Biochemist: The target is a DUF3887 domain-containing protein from Flavobacterium.
Target sequence: MKKIIFLICIGFVFSCAESKYPEQEKAVREQMKKMDGAAAYADKVQIEIIEIPAKKVYGILSQKAVYMMKTMASCISPECKYEMHRYTEKKLAYDKLMADSGKKVYYQAHVMLLEEKDTVVSSYMFLDDADTFIDFTPKLHP
Starting binder sequence: NDLDDMFKKFKKLVKKNGGSEIDIKIYKFLLEALKMLIEELERLKKEKKEAKKKGKSVKSIAKSLFNTELQINEVEDQLNDLVESVKKKQ

Predicted structure:
């Protein structure tokens, strides 16, 4: 392992340089390990992180809530009414956070799970300025 | 047993805070969904292990595993939000 990493680093110096966002990448990799199946099943996890205004993150999450409300518009069950109300509250909360964000900078992590050089999963995660995931629920039980 | 404990705790919370039978019905529905997703995750783990032993591609199984993990996360978020909404009724 050590020899293989050393040879690769010599051949691709920019590939072996420190990540531009090492603390954020560490947080994402640690979270992926906590997901029971995700990291254990991917041959390679590739993570690309960019800075993104907090205002834009909350705008994206507000629009996600609107999209979810639209997918439930025709459903009348109590379960659907609960979900409609829940996404309505999320939209309102994210709109307030968007308005209150000022010039804060957050992070967008593009997470790719690779199997045999093919990308099998492409997903986005957001981190705040304390490297805490946004709109990502921790496990609810011991 | 863990899901049963969660359900018992939630029923006590509803009684304490003045929640309704609708809250209990929704919570039970979400727990059943969570149970089904956890069972599917375990089935896919076994399927991936068997496919690797046979030298078969695991691309589709890996995608299903990740999507199942995301669905579990969403159901856990739904459960947490319901618990918090009942807590606020006191």
């Amino acid at each position: 392992m050590k020899k293989i990493i050393f040879l690769i680093c010599i051949g691709f110096v920019f590939s072996c340089a420190e990540s531009k966002y090492p603390e954020q990448e560490k947080a994402v990799r640690e979270q992926m390990k906590k997901m029971d199946g995700a990291a254990a099943y991917a041959d390679k996890v590739q993570i690309e992180i960019i800075e993104i205004p907090a205002k834009k993150v909350y705008g994206i999450l507000s629009q996600k809530a609107v999209y979810m409300m639209k997918t439930m518009a025709s459903c009348i069950s109590p379960e659907c009414k609960y979900e409609m109300h829940r996404y309505t509250e999320k939209k309102l909360a994210y709109d307030k956070l968007m308005a209150d964000s000022g010039k804060k900078v957050y992070y967008q992590a593009h997470v790719m799970l690779l199997e045999e050089k093919d990308t099998v999963v492409s997903s986005y995660m957001f981190l705040d300025d304390a490297d805490t995931f946004i709109d990502f629920t921790p496990k609810l039980h011991p | 047993n863990d899901l049963d404990d969660m359900f018992k705790k939630f029923k006590k919370l509803v009684k304490k805070n003045g929640g309704s039978e609708i809250d209990i019905k929704i919570y039970k529905f979400l727990l059943e969904a969570l149970k089904m997703l956890i069972e599917e995750l375990e089935r896919l783990k076994k399927e991936k292990k068997e496919a690797k032993k046979k030298g078969k591609s695991v691309k589709s199984i890996a995608k299903s595993l990740f999507n199942t993990e995301l669905q579990i996360n969403e159901v856990e978020d739904q459960l947490n939000d319901l618990v918090e909404s009942v807590k606020k009724k006191q």
Every structure here is a computed model, and every effect on binding is an estimate from such models, still untested by experiment.

Biochemist: The first step is L82Y, near the end of the binder's helix 3. Does it reduce predicted binding to the target?

Structural biologist: Yes, by a large margin in the predictions, so the start remains the incumbent. Binder Leu82 rests against target Tyr82 and also hydrogen-bonds to it through its own backbone. With tyrosine there, the model gives no placement worth trusting, so the new contacts are unknown. Perhaps the bulkier, more polar side chain fits poorly where leucine sat.

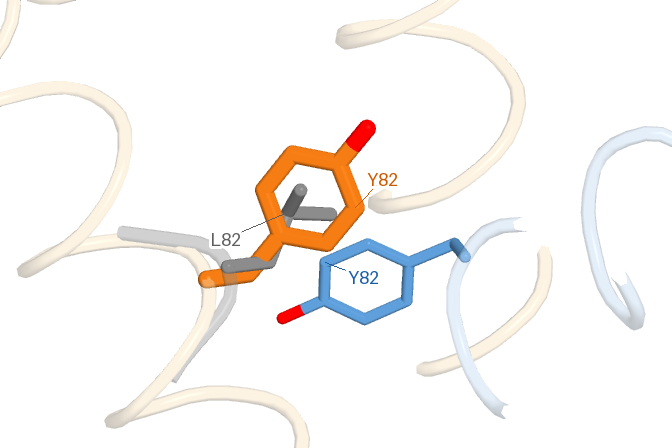
L82Y beside target Tyr82, with the old side chain in gray, the new one in orange and the target's residue in blue. Only one of the repeated predictions is pictured each time, with dashes for its possible hydrogen bonds; the text counts only contacts that most of the models share.

Biochemist: Next is L70Y, in the middle of helix 3. Classify its effect on predicted binding: increased, decreased or unchanged?

Structural biologist: Decreased, plainly though not drastically, in the predictions. The incumbent stays. Leu70 makes only slight contact with target Met35 and Ser123, and tyrosine's position can't be modelled reliably. A likely reason is size: a large ring may be hard to fit in a spot that leucine fills lightly.

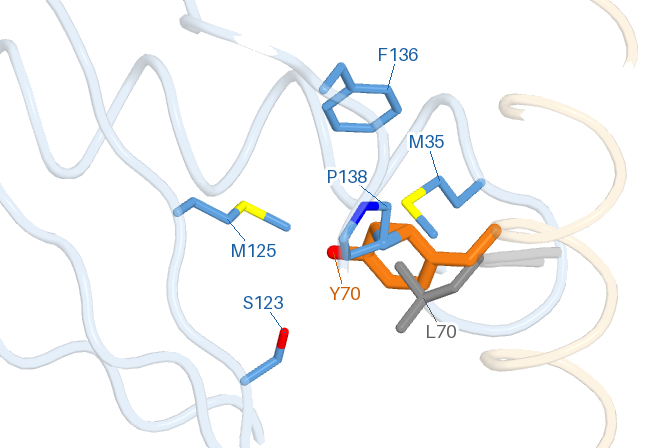
L70Y, drawn with target Met35, Ser123, Met125, Phe136 and Pro138.

Biochemist: This step pairs K48H on helix 2 with D77E on helix 3. Does the pair leave predicted binding intact?

Structural biologist: Yes, essentially untouched by prediction, and the incumbent is kept. His48 still lies against target Tyr41, as Lys48 did. Asp77 bridges target Arg86 and Lys90 and hydrogen-bonds to Thr137. Glu77 keeps only the Lys90 salt bridge and comes near target Asp135, a like charge. Binder Asn73 also loses its contact with target Phe136. The contacts don't explain why these losses cost so little.

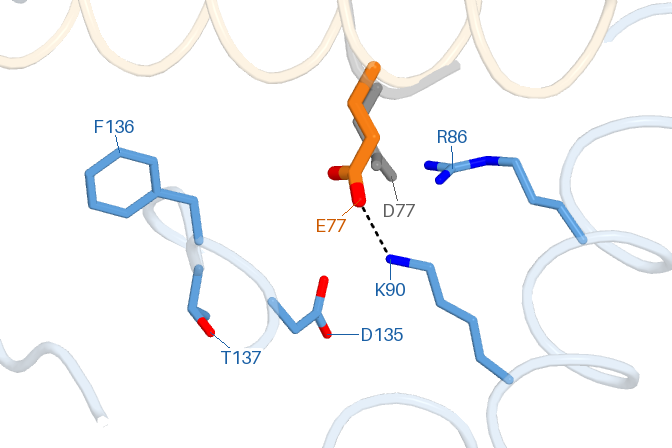
D77E, drawn with target Arg86, Lys90, Asp135, Phe136 and Thr137.

Biochemist: Now I26L on helix 2 together with Q78R on helix 3. Would they disrupt predicted binding?

Structural biologist: Yes, binding is predicted to be badly disrupted, so neither is carried forward. Ile26 sits against target Pro78 and Tyr82. Gln78 hydrogen-bonds to Tyr82 through its backbone and to Glu83 through its side chain, and lies alongside Arg86. Neither new side chain has a dependable modelled position. Arg78 would bring positive charge towards target Arg86, a plausible problem, but the step can't separate the two substitutions.

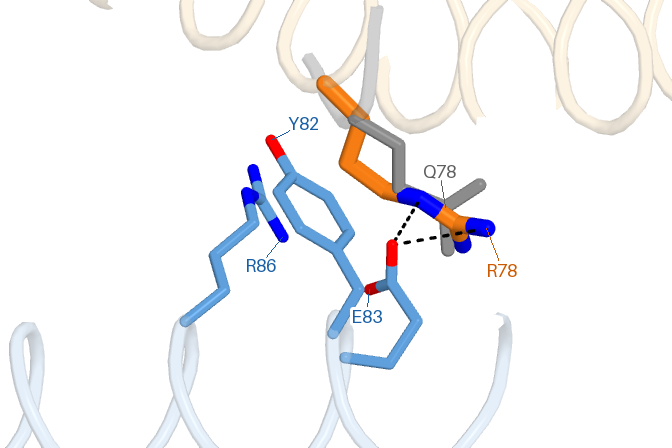
Q78R, drawn with target Tyr82, Glu83 and Arg86.

Biochemist: Three substitutions come together here: K48E on helix 2, V58A in the loop before helix 3, and A62G on helix 3. Would this be a step backward for the binder?

Structural biologist: Yes, predicted binding worsens greatly, and the incumbent stands. Lys48 contacts target Tyr41, while Ala62 meets Glu115 and Val58 grazes it. All three replacements lack a reliable pose. Two of them trim nonpolar side chains and the third reverses a charge. Lost nonpolar surface may contribute, but no single change can be blamed.

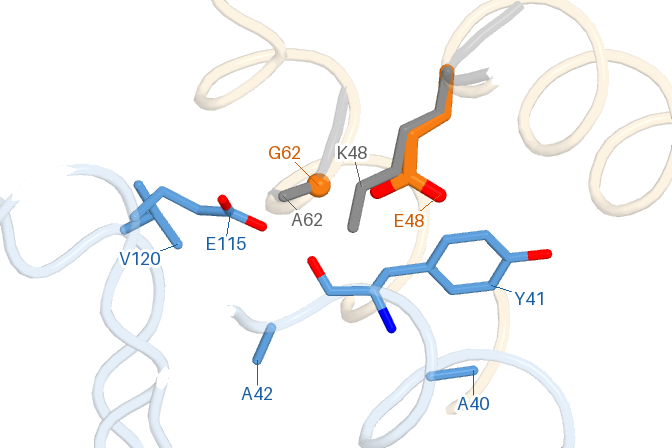
K48E and A62G, with the variant laid onto the earlier design's pose, beside target Ala40, Tyr41, Ala42, Glu115 and Val120.

Biochemist: Next are N73Q and N80R, both on helix 3. Does this variant enhance predicted binding?

Structural biologist: No, it is predicted to reduce binding sharply, and the incumbent holds. Asn73 touches target Phe136, and its side chain hydrogen-bonds to the backbone of Thr137. Asn80 lies against Leu140. Both replacements are longer, and neither is placed with confidence. The extra length may upset contacts that suit a short amide, though the pair leaves the responsible position open.

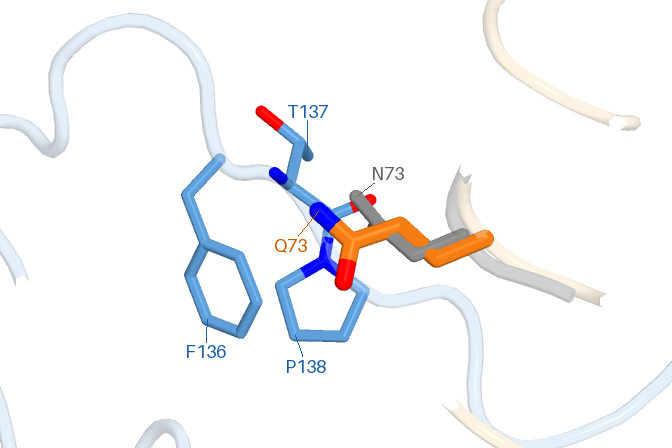
N73Q, drawn with target Phe136, Thr137 and Pro138.

Biochemist: F66L stands alone, at the centre of helix 3. Does it reduce predicted binding?

Structural biologist: Yes, and the predicted loss is large. Phe66 reaches a nonpolar patch of target Met32, Ala38, Leu113 and Val121, with Ser123 alongside. Leucine is nonpolar too, but its pose is unreliable. As a single substitution, this points to position 66 itself, and the missing aromatic ring is the likeliest reason. The incumbent keeps Phe66.

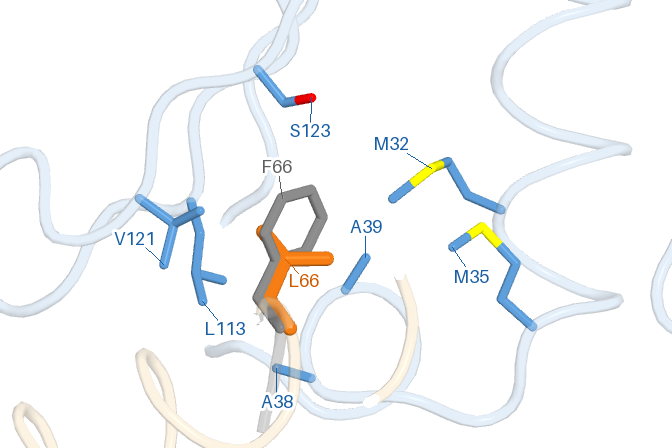
F66L, drawn with target Met32, Met35, Ala38, Ala39, Leu113, Val121 and Ser123.

Biochemist: K45R on helix 2 now joins D77E on helix 3. Classify the effect on predicted binding.

Structural biologist: Decreased, by a plain margin in the predictions, so the incumbent is unchanged. Lys45 lies against target Asp36, and Asp77 holds Arg86, Lys90 and Thr137. Neither replacement has a trustworthy pose. Both keep their charge, so charge alone doesn't account for the result. D77E came through level beside K48H, which casts some suspicion on K45R without proving it.

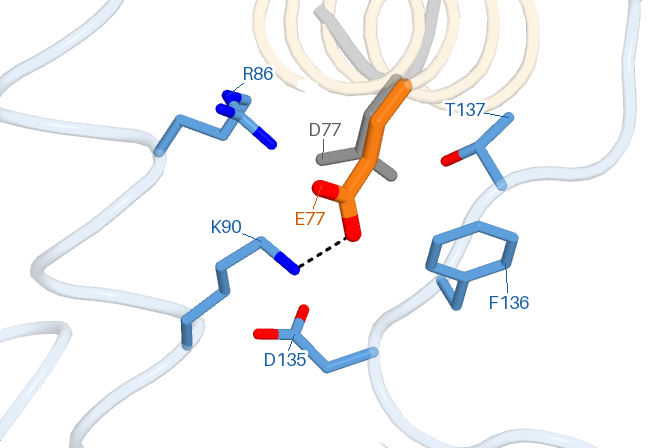
D77E in this step, drawn with target Arg86, Lys90, Asp135, Phe136 and Thr137.

Biochemist: D77E returns, this time with E69N, also on helix 3. Does the pair leave predicted binding intact?

Structural biologist: No, binding is predicted to be impaired, and the incumbent stays. Glu69 touches target Met35, and its side chain hydrogen-bonds to the backbone of Asp36 and Gly37. The new poses are too uncertain to read. Asparagine is shorter, so it may not reach that loop as well, but D77E shares the step.

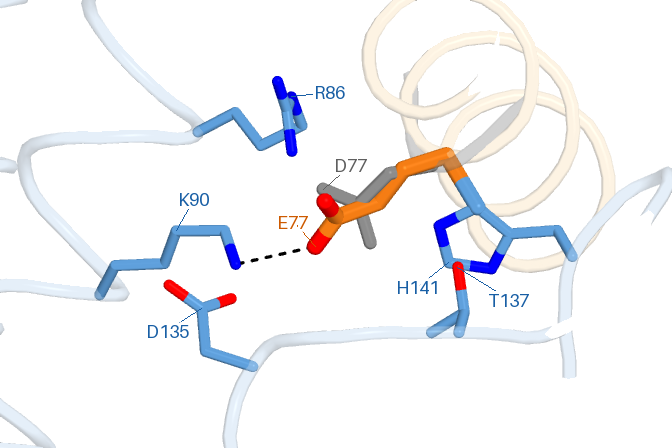
D77E alongside E69N, drawn with target Arg86, Lys90, Asp135, Thr137 and His141.

Biochemist: A62L is a lone substitution on helix 3, facing target Glu115. Would it disrupt predicted binding?

Structural biologist: No, it is predicted to enhance binding, by a plain margin. Leu62 keeps alanine's contact with target Glu115 and adds one with Tyr41. The larger nonpolar side chain probably covers more of the tyrosine ring. Since nothing else changes, the gain belongs to this substitution, and A62L becomes the incumbent.

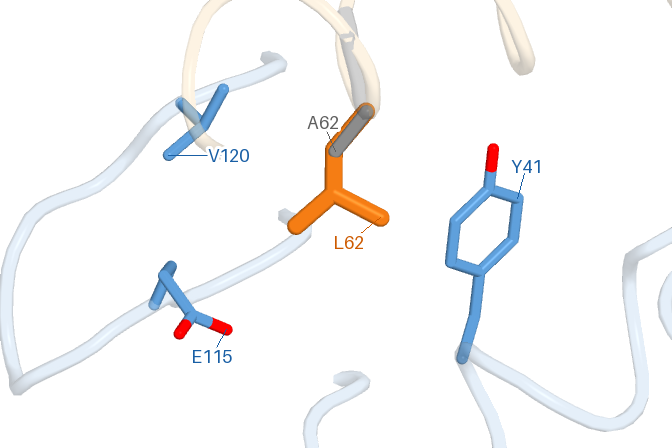
A62L, drawn with target Tyr41, Glu115 and Val120.

Biochemist: On that background come F66L and Q78K, both on helix 3. Would they be a step backward?

Structural biologist: Yes, predicted binding worsens, and the incumbent with Leu62 remains. Phe66 touches target Met32, Met35, Leu113, Val121 and Ser123, whereas Leu66 meets only Ala38 and Val121. Lys78 keeps the backbone hydrogen bond to Tyr82 and gains a salt bridge with Glu83. Elsewhere, binder Val58 and Asn73 lose their contacts with target Glu115 and Phe136. The shrunken contact at 66 is the likelier cause, though the step is shared.

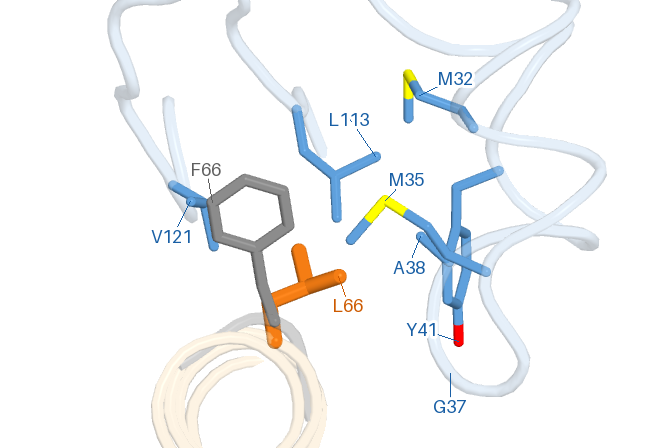
F66L on the Leu62 background, drawn with target Met32, Met35, Gly37, Ala38, Tyr41, Leu113 and Val121.

Biochemist: I22L on helix 2 and E69R on helix 3 go in together. Does this variant enhance predicted binding?

Structural biologist: No, it is predicted to reduce it, and neither is kept. Leu22 makes firmer contact with target Pro78 than Ile22 did, but binder Ile26 loses its own contact there. Arg69 still touches Met35, yet the side-chain hydrogen bond from Glu69 to the backbone of Asp36 is gone. That loss may matter, even though arginine removes a like charge near Asp36.

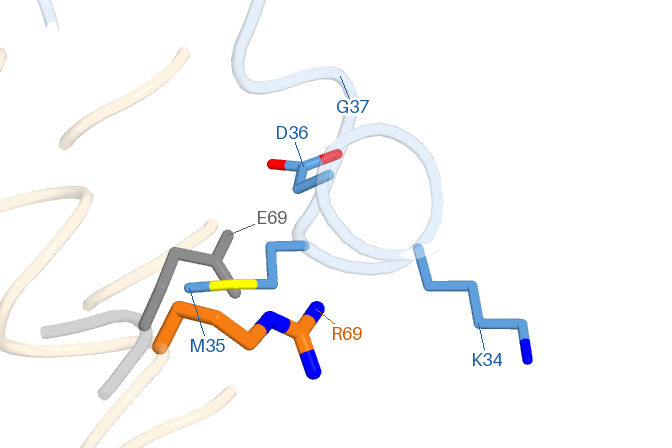
E69R, drawn with target Lys34, Met35, Asp36 and Gly37.

Biochemist: K63R and Q78S are both on helix 3. Does the pair reduce predicted binding?

Structural biologist: No, it is predicted to increase it, and by a large margin. Lys63 lies against target Val121; Arg63 shifts to Val120 and hydrogen-bonds to its backbone. Ser78 keeps the backbone hydrogen bond to Tyr82 and the side-chain one to Glu83, and adds one to Arg86. On helix 2, Ile26 now touches Glu79, and Lys45 reaches Tyr41 and the backbone of Asp36. A small polar group may suit the space between Glu83 and Arg86, but credit is shared. Both substitutions join the incumbent.

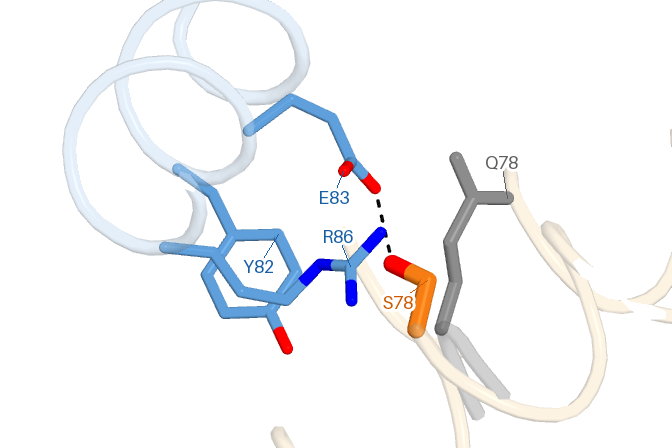
Q78S, drawn with target Tyr82, Glu83 and Arg86.

Biochemist: Now I26M on helix 2, with E76D and S78E on helix 3. Classify the effect on predicted binding.

Structural biologist: Decreased, and heavily, in the predictions. The incumbent is untouched. Met26 loses target Pro78 but keeps Glu79 and Tyr82. Asp76 gives up Lys139, keeps Leu140 and hydrogen-bonds to His141. Glu78 forms a salt bridge with Arg86 but crowds Glu83, a like charge. The backbone hydrogen bonds from binder residues 78 and 82 to target Tyr82 both vanish. Repulsion from Glu83 is a reasonable suspect, not an isolated cause.

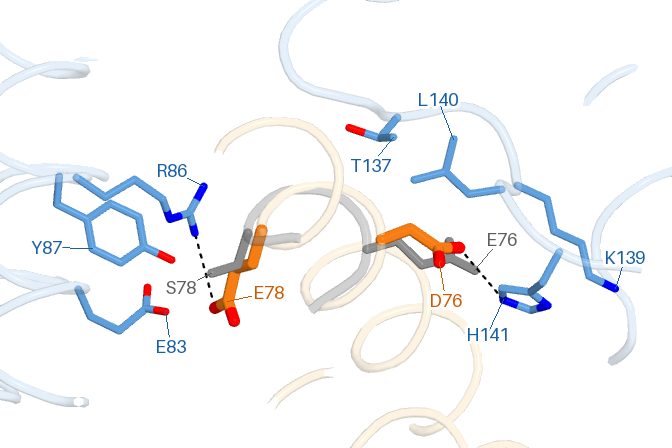
S78E and E76D, drawn with target Glu83, Arg86, Tyr87, Thr137, Lys139, Leu140 and His141.

Biochemist: K48R on helix 2 is combined with F66H and S85L on helix 3. Does this set leave predicted binding intact?

Structural biologist: Yes, and it is predicted to improve it, by a plain margin. Arg48 repeats lysine's contact with target Tyr41 and the hydrogen bond to its backbone. His66 keeps Val121 but drops Ala38 and Ser123, so contacts at 66 don't explain the gain. Leu85 touches Tyr82, where Ser85 had no steady partner. That added nonpolar contact may help, though the three can't be separated. All three enter the incumbent.

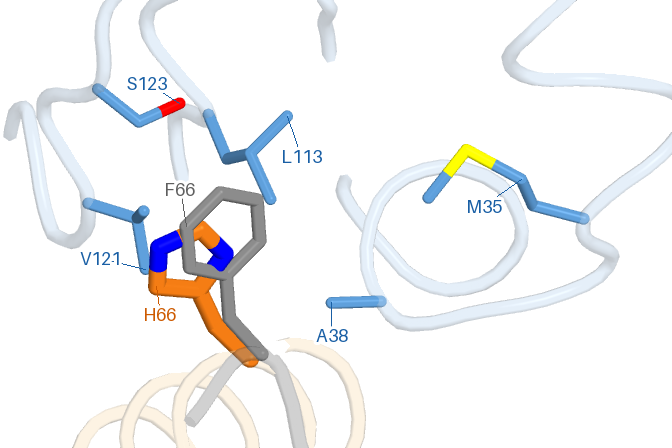
F66H, drawn with target Met35, Ala38, Leu113, Val121 and Ser123.

Biochemist: The next set is R48Y on helix 2, with L62F and S78K on helix 3. Would it disrupt predicted binding?

Structural biologist: Yes, binding is predicted to weaken, and the incumbent is retained. Tyr48 keeps its contacts with target Tyr41 and gains Glu115. Phe62 keeps leucine's contacts and adds Glu115 and Val121. Lys78 forms a salt bridge with Glu83, but binder Asp77 loses its own with Arg86, and Glu69 loses its hydrogen bond to the backbone of Ala38. Lys78 places positive charge near Arg86, which may be unfavorable. Broader contact evidently doesn't guarantee a better prediction.

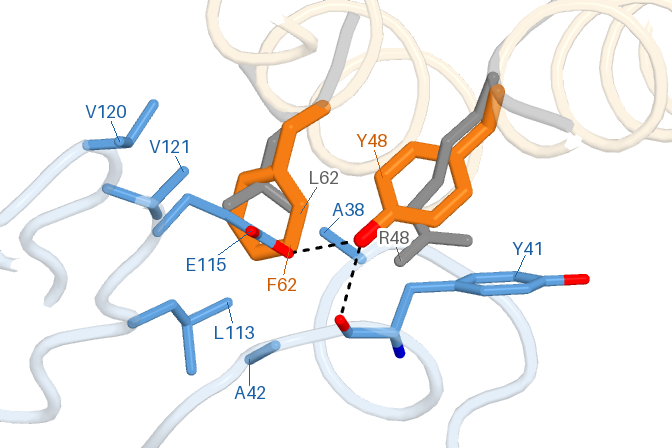
L62F and R48Y, drawn with target Ala38, Tyr41, Ala42, Leu113, Glu115, Val120 and Val121.

Biochemist: Which design finishes as the overall best?

Structural biologist: The one carrying A62L, K63R, Q78S, K48R, F66H and S85L. It is predicted to bind far better than the start.
Final binder sequence: NDLDDMFKKFKKLVKKNGGSEIDIKIYKFLLEALKMLIEELERLKKERKEAKKKGKSVKSILRSLHNTELQINEVEDSLNDLVELVKKKQ

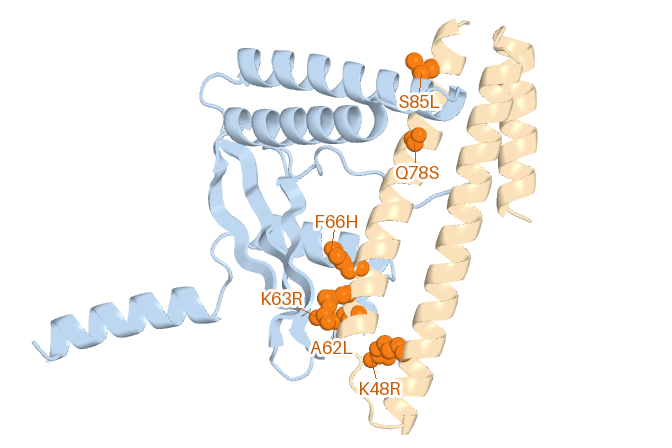
The whole final complex, with the target in pale blue, the binder in pale orange and the side chains that differ from the start as orange spheres.

Biochemist: So what does this target want from a binder?

Structural biologist: The predictions favor a helix 3 that carries most of the interface, with helix 2 in support.

At 62, they favor leucine, which improves on alanine by itself and covers target Tyr41. At 66, keep an aromatic ring: leucine fails alone, while histidine appears in an improving set. Leucine is also the safer choice at 70 and 82, where tyrosine fails alone. Leu85 and Ile26 add nonpolar contact around target Tyr82, though neither position was tested by itself.

At 78, a small polar serine looks best between target Glu83 and Arg86. Arginine, lysine and glutamate there appear only in weaker designs, always with other substitutions. Keep Glu69 for the loop around Asp36 to Ala38, and acidic residues at 74, 77 and 81 for target Arg86, with 77 and 81 also reaching Lys90. Glutamate at 77 gives mixed results, so aspartate is the cautious choice. At 48 and 63, arginine arrives in improving sets; each hydrogen-bonds to target backbone.

Avoid shrinking the nonpolar contacts, forcing bulk in at 70 or 82, or placing long charged side chains at 78. Above all, don't judge a substitution by added contacts alone.